# Redesigning a nanobody against an Aquimarina GLPGLI family protein

The target is a GLPGLI family protein from Aquimarina.

Target sequence: MKHYKILLLLCLSFLSTSFNSSHPIKLTSSLIEHNAKTNTFVMECRLFIDDFTFSINDTFTKNINLSNLSKTDIKGIESYFARYYKVSINDEYFPFKYKSSEVMEKQNVISIKFYRDIPKIEEGDQICIENTLFFEEFGFLQSNRITLRLPPFIEENYFDITSFDEPISLNL

Starting nanobody, with both chains numbered sequentially as shown: QVQLVESGGGLVQPGRSLRLSCAASGYTISKKVTAWYRQAPGKQRELVASITYDGYTSYADSVKGRFTISRDNGKNTVYLQMNSLKPEDTAVYYCNVGARNYWGQGTQVTVSS

Every structure and binding effect described here was computed; no binder was made or tested in a laboratory.

## S58R

S58, in the binder's CDR2, made only slight contact with the target's F140. The substitution put a long, positively charged side chain there. The mutant ranked worse, so the starting nanobody remained the best design so far. The model could not place R58 with confidence, so the contacts don't explain the drop.

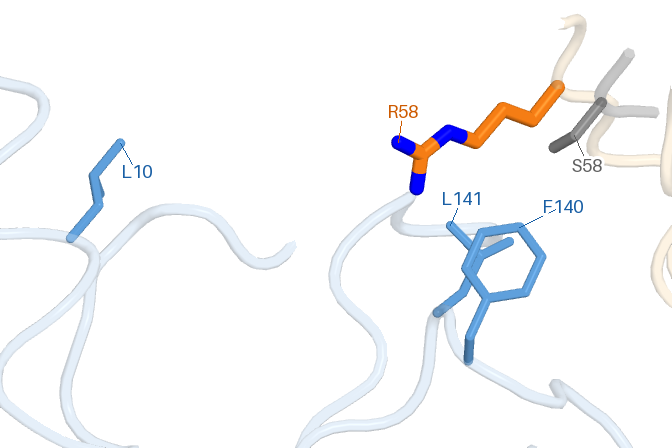
Close-up of S58R, with the old side chain in gray, the new one in orange and the target's L10, F140 and L141 in blue. These views use one predicted model apiece and draw its polar contacts as dashes; only those that persist from model to model count as bonds in the text.

## Y56F

Y56, also in CDR2, packed against the target's S22, H23, P24 and L141, and its side chain hydrogen-bonded to the backbone of S22. Phenylalanine keeps the ring but drops the hydroxyl. The calculation put the mutant level with the best design so far, which was kept. F56 still packed against P24 and L141 but lost the hydrogen bond, which suggests that bond was worth little here.

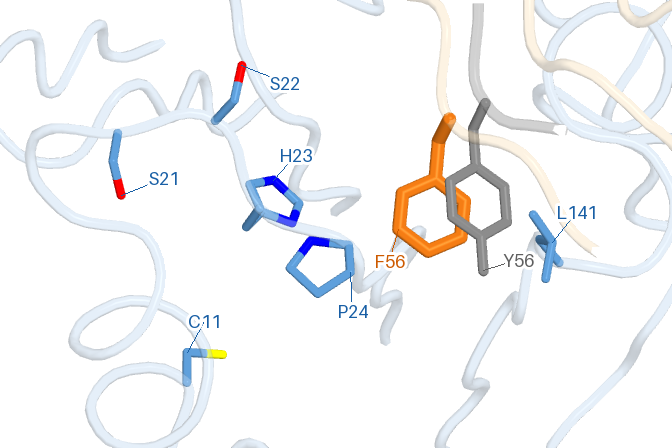
Close-up of Y56F beside the target's C11, S21, S22, H23, P24 and L141.

## Y53N with D54F

These neighbors lie in CDR2. Y53 packed against the target's F54, E137 and F138, hydrogen-bonded to D51, and shared a backbone-backbone hydrogen bond with E137. The binder's D54 formed a salt bridge with the target's K26. The double mutant was predicted to bind far more weakly and was dropped. Neither new side chain could be placed reliably. Phenylalanine has no charge to offer K26, a likely part of the cost, but the pair was changed together and the blame can't be divided.

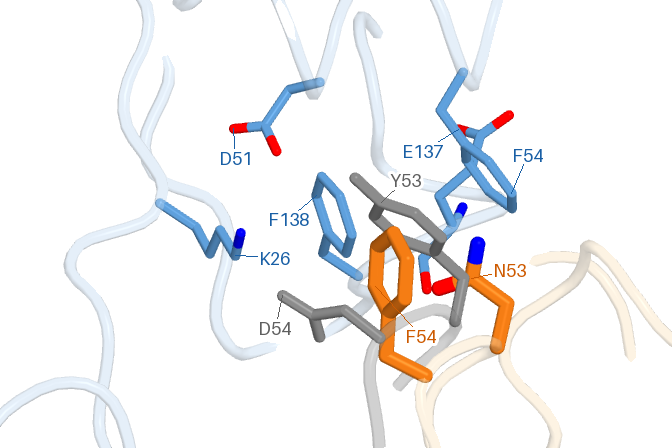
Close-up of Y53N and D54F beside the target's K26, D51, F54, E137 and F138.

## Y56I

The next substitution returned to Y56, with its packing against S22, H23, P24 and L141 and its hydrogen bond to the S22 backbone, and replaced the ring with a compact, branched aliphatic side chain. This mutant ranked better and became the best design so far. I56 packed against P24 and L141, as F56 had. A greasy side chain plausibly suits these two nonpolar neighbors, though the contacts don't show why isoleucine outdid phenylalanine.

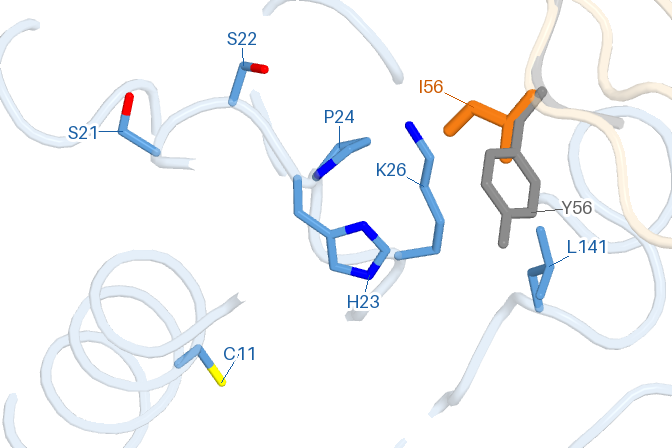
Close-up of Y56I beside the target's C11, S21, S22, H23, P24, K26 and L141.

## K31R

K31, in CDR1, packed against the target's F54, formed a salt bridge with D58, and hydrogen-bonded through its side chain to the backbone of N57. Arginine preserves the positive charge on a larger head group. The calculation favored the change, and R31 was carried forward alongside I56. R31 kept the salt bridge, packed against both F54 and D58, and hydrogen-bonded to the backbone of F54 instead of N57. The broader charged group probably covers D58 better.

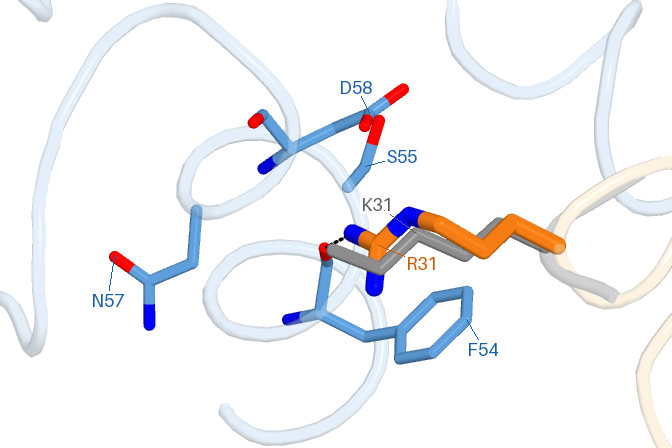
Close-up of K31R beside the target's F54, S55, N57 and D58.

## V33F

V33, in CDR1, packed against the target's E137, F138 and G139 and shared a backbone-backbone hydrogen bond with E136. Phenylalanine is much bulkier. The mutant ranked worse, leaving the best design so far unchanged. F33 kept those contacts and added F140, but the binder's R100 lost its salt bridge with E130 and its packing on F135. The extra bulk may have disturbed the surrounding fit.

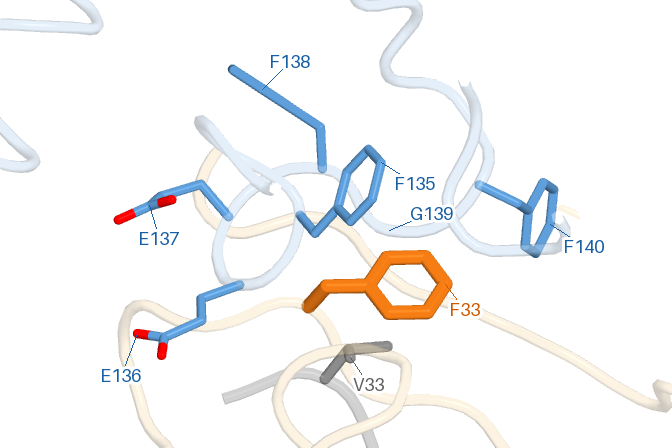
Close-up of V33F beside the target's F135, E136, E137, F138, G139 and F140.

## S50E

S50, in CDR2, lightly touched the target's F140. Glutamate is longer and negatively charged. It was predicted to bind more weakly and was not kept. E50 did pack against F140 and hydrogen-bond to its backbone, yet contacts disappeared elsewhere: V33 with F138, L47 with F140, and the backbone hydrogen bond between Y53 and E137. The larger side chain probably gained its contacts at its neighbors' expense.

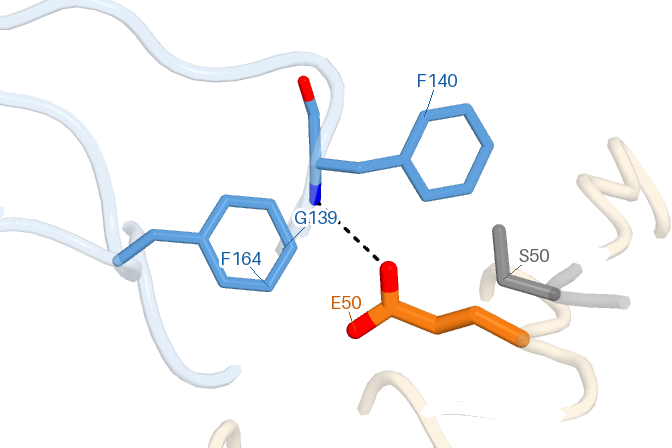
Close-up of S50E beside the target's G139, F140 and F164.

## R31Q with K32R

Both positions are in CDR1. R31 packed against the target's F54 and D58, with a salt bridge to D58 and a hydrogen bond to the F54 backbone. K32 packed against E136 and formed salt bridges with D58, E136 and E137. The double mutant ranked worse, so R31 and K32 stayed. Q31 kept only its packing on F54, while R32 kept every contact except the salt bridge with E137. Losing the charge facing D58 is a likely cause, though the two effects weren't separated.

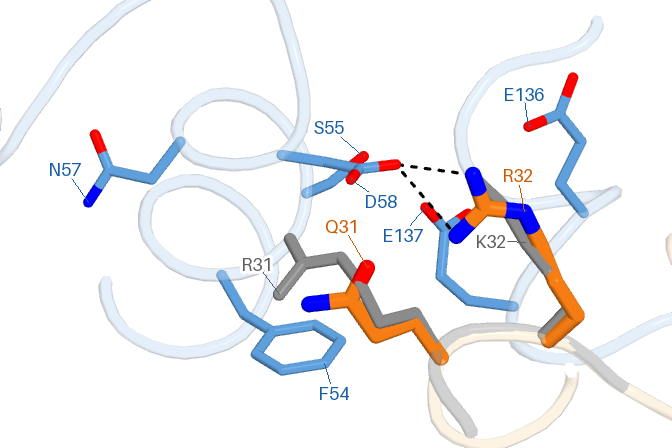
Close-up of R31Q and K32R beside the target's F54, S55, N57, D58, E136 and E137.

## S58R, with R31 and I56 in place

The S58 substitution was repeated in the improved background, where S58 packed against the target's F140. Again the mutant ranked worse, and S58 was retained. This time R58 was placed, packing against F140, but the backbone hydrogen bond between Y53 and E137 was lost. A large charged side chain seems a poor exchange for a small one beside a phenylalanine.

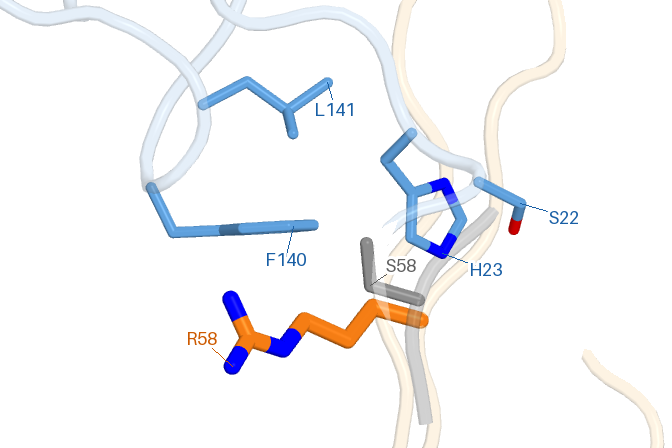
Close-up of S58R beside the target's S22, H23, F140 and L141.

## T52R with R100Y

T52, in CDR2, packed against the target's F138. R100, in CDR3, packed against F135, formed a salt bridge with E130, and hydrogen-bonded to the backbone of S163 and D165. The calculation strongly disfavored the double mutant, and it was discarded. Neither new side chain settled into a dependable position. Tyrosine can't replace arginine's charge, but T52R may have contributed just as much.

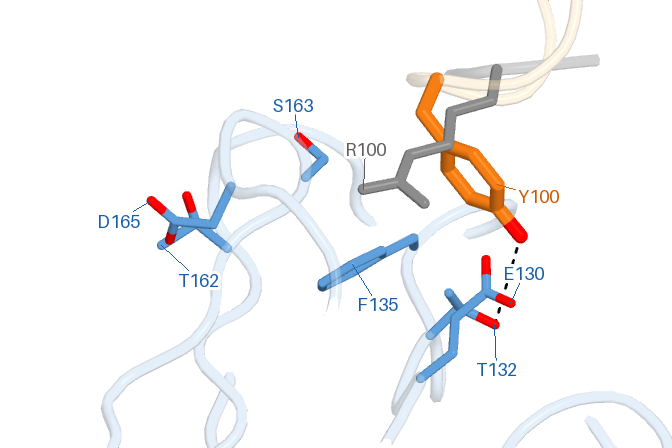
Close-up of R100Y beside the target's E130, T132, F135, T162, S163 and D165.

## A99T

A99, in CDR3, packed against the target's F135. Threonine is slightly larger and polar. Despite the modest change, the mutant ranked far worse, and A99 stayed. T99 touched F135 and G139, but neighboring R100 lost its salt bridge with E130, its packing on F135 and its hydrogen bond to the S163 backbone. The added bulk may have displaced R100.

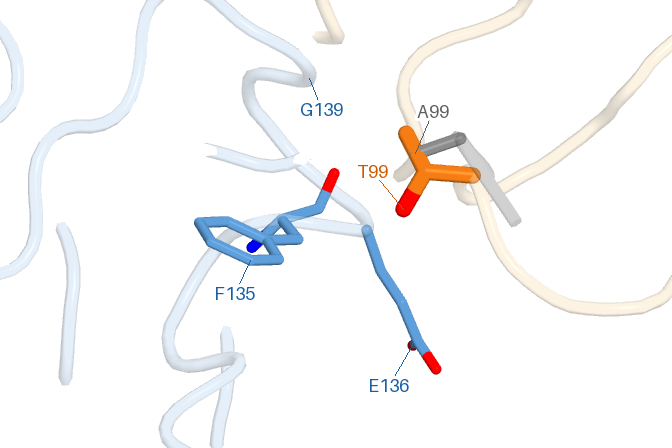
Close-up of A99T beside the target's F135, E136 and G139.

## K32S

K32 packed against the target's E136 and formed salt bridges with D58, E136 and E137. Serine is short and uncharged. It was predicted to bind far more weakly, so K32 remained. S32 only grazed E136 and E137, and both V33 and R100 lost contacts. Serine is probably too small to cover this stretch of the target.

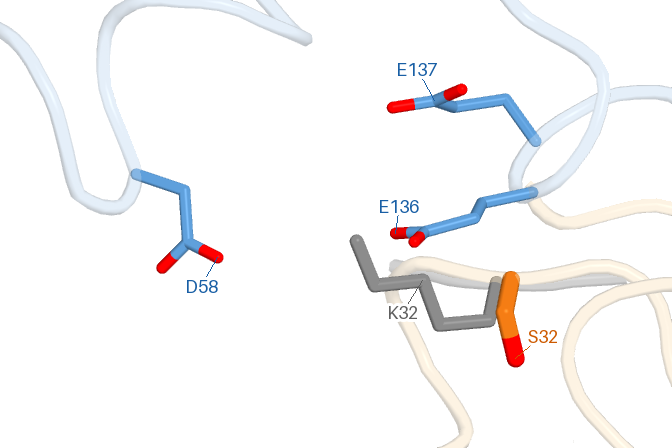
Close-up of K32S beside the target's D58, E136 and E137.

## I56P

I56 lay near the target's S22, P24, K26 and L141, touching them lightly in this comparison. Proline is nonpolar too, but rigid. The mutant ranked far worse, and I56 was kept. P56 held no steady contact with the target, and Y53 lost its backbone hydrogen bond with E137. Proline's restricted backbone may have disrupted the loop.

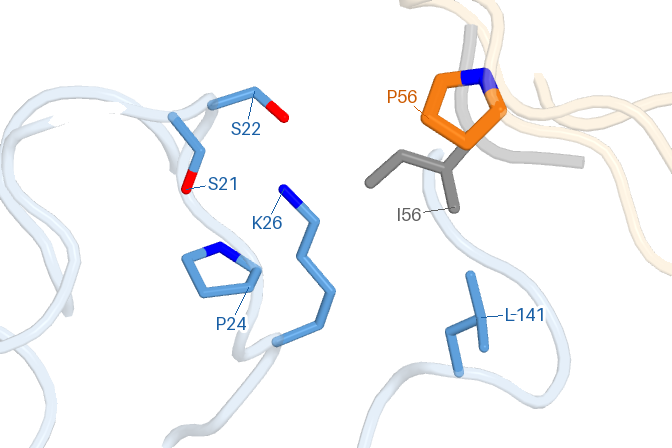
Close-up of I56P beside the target's S21, S22, P24, K26 and L141.

## Y53F

Y53 packed against the target's F54, E137 and F138 and kept its backbone hydrogen bond with E137. Phenylalanine removes only the hydroxyl. The mutant ranked worse, so Y53 stayed. F53 preserved all those contacts, which therefore don't explain the result; the loss of a polar group at the ring's edge is one possibility.

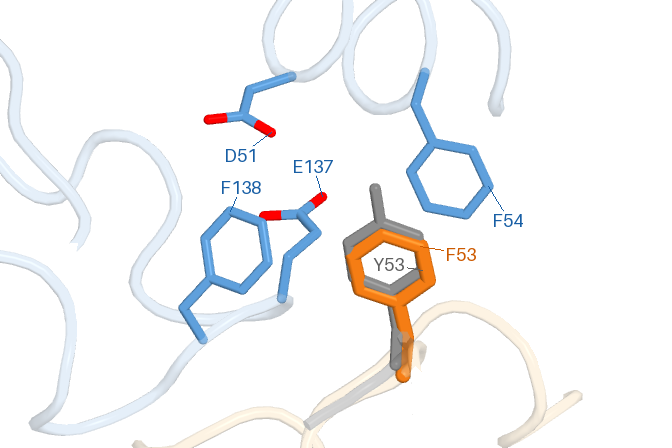
Close-up of Y53F beside the target's D51, F54, E137 and F138.

## K32Y with Y53H

K32 still packed against the target's E136 and formed salt bridges with D58, E136 and E137; Y53 had its packing on F54, E137 and F138 and its backbone bond to E137. Here both were replaced with other ring-bearing side chains. The pair ranked better, and Y32 and H53 joined the best design so far. Y32 packed against E136 without any salt bridge, H53 kept all of Y53's contacts, and R100 exchanged E130 and F135 for a salt bridge with E136. That new charge pairing may offset the loss of K32's, but neither substitution can be credited alone.

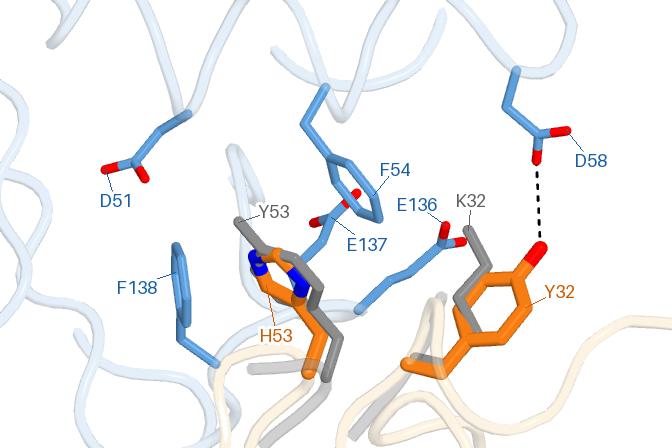
Close-up of K32Y and Y53H beside the target's D51, F54, D58, E136, E137 and F138.

## V33I with I56R

V33 packed against the target's E137, F138 and G139, with backbone hydrogen bonds to E136 and E137; I56 packed against P24 and L141. The double mutant was predicted to bind far more weakly and was rejected. I33 kept all of V33's contacts, while R56 sat close to the target's K26. Repulsion between those like charges is the likelier cause, though V33I was not tested separately.

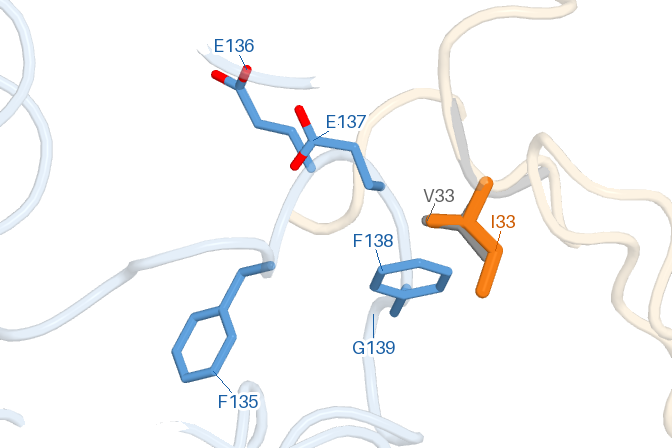
Close-up of V33I beside the target's F135, E136, E137, F138 and G139.

## D54Y

D54 formed a salt bridge with the target's K26 and packed against F138. Tyrosine is larger and uncharged. The calculation strongly disfavored it, and D54 was retained. Y54 had no reliable placement; losing the negative charge opposite K26 probably hurt.

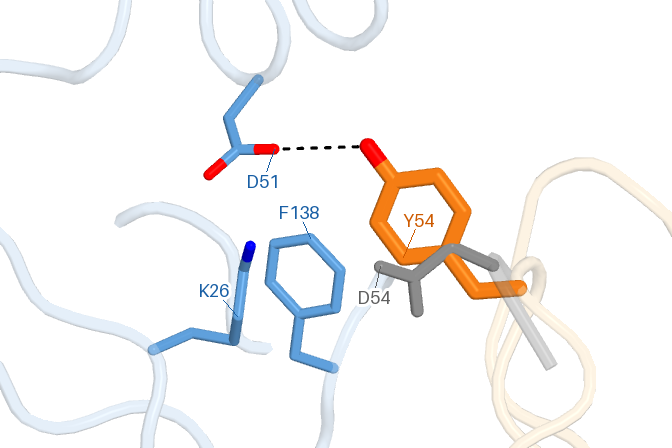
Close-up of D54Y beside the target's K26, D51 and F138.

## The final design

The overall best is the K32Y with Y53H mutant, which also carries Y56I and K31R. It ranked far better than the starting nanobody, and the model placed its interface with confidence.

Final sequence: QVQLVESGGGLVQPGRSLRLSCAASGYTISRYVTAWYRQAPGKQRELVASITHDGITSYADSVKGRFTISRDNGKNTVYLQMNSLKPEDTAVYYCNVGARNYWGQGTQVTVSS

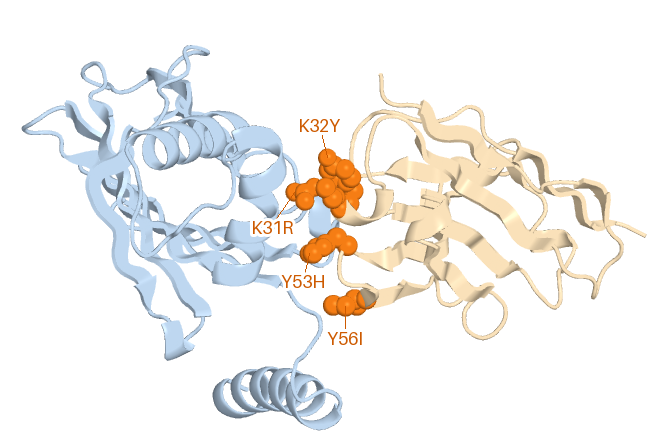
The whole final complex, with the target in pale blue, the binder in pale orange and the side chains that differ from the start as orange spheres.

## What this target wants from a binder

The predictions favor a positive charge at position 31, arginine over lysine, facing the target's D58. Position 32 needs a side chain large enough to cover E136: lysine served, tyrosine did better alongside H53, and serine failed. At position 53 they favor a ring with some polar character, tyrosine or histidine, over phenylalanine, though histidine was tried only with Y32.

Position 54 calls for aspartate opposite K26; both aromatic replacements ranked far worse, one of them in a pair. Position 56 favors isoleucine against P24 and L141. Proline is best avoided there, and probably arginine, given K26 nearby.

Compact residues are favored at the tighter points: valine at 33, alanine at 99, and serine at 50 and 58. Larger side chains there sometimes gained contacts and still ranked worse, so an added contact is no guarantee of a better design. T52 and R100 look worth keeping, but they were changed only together, so their separate importance remains open.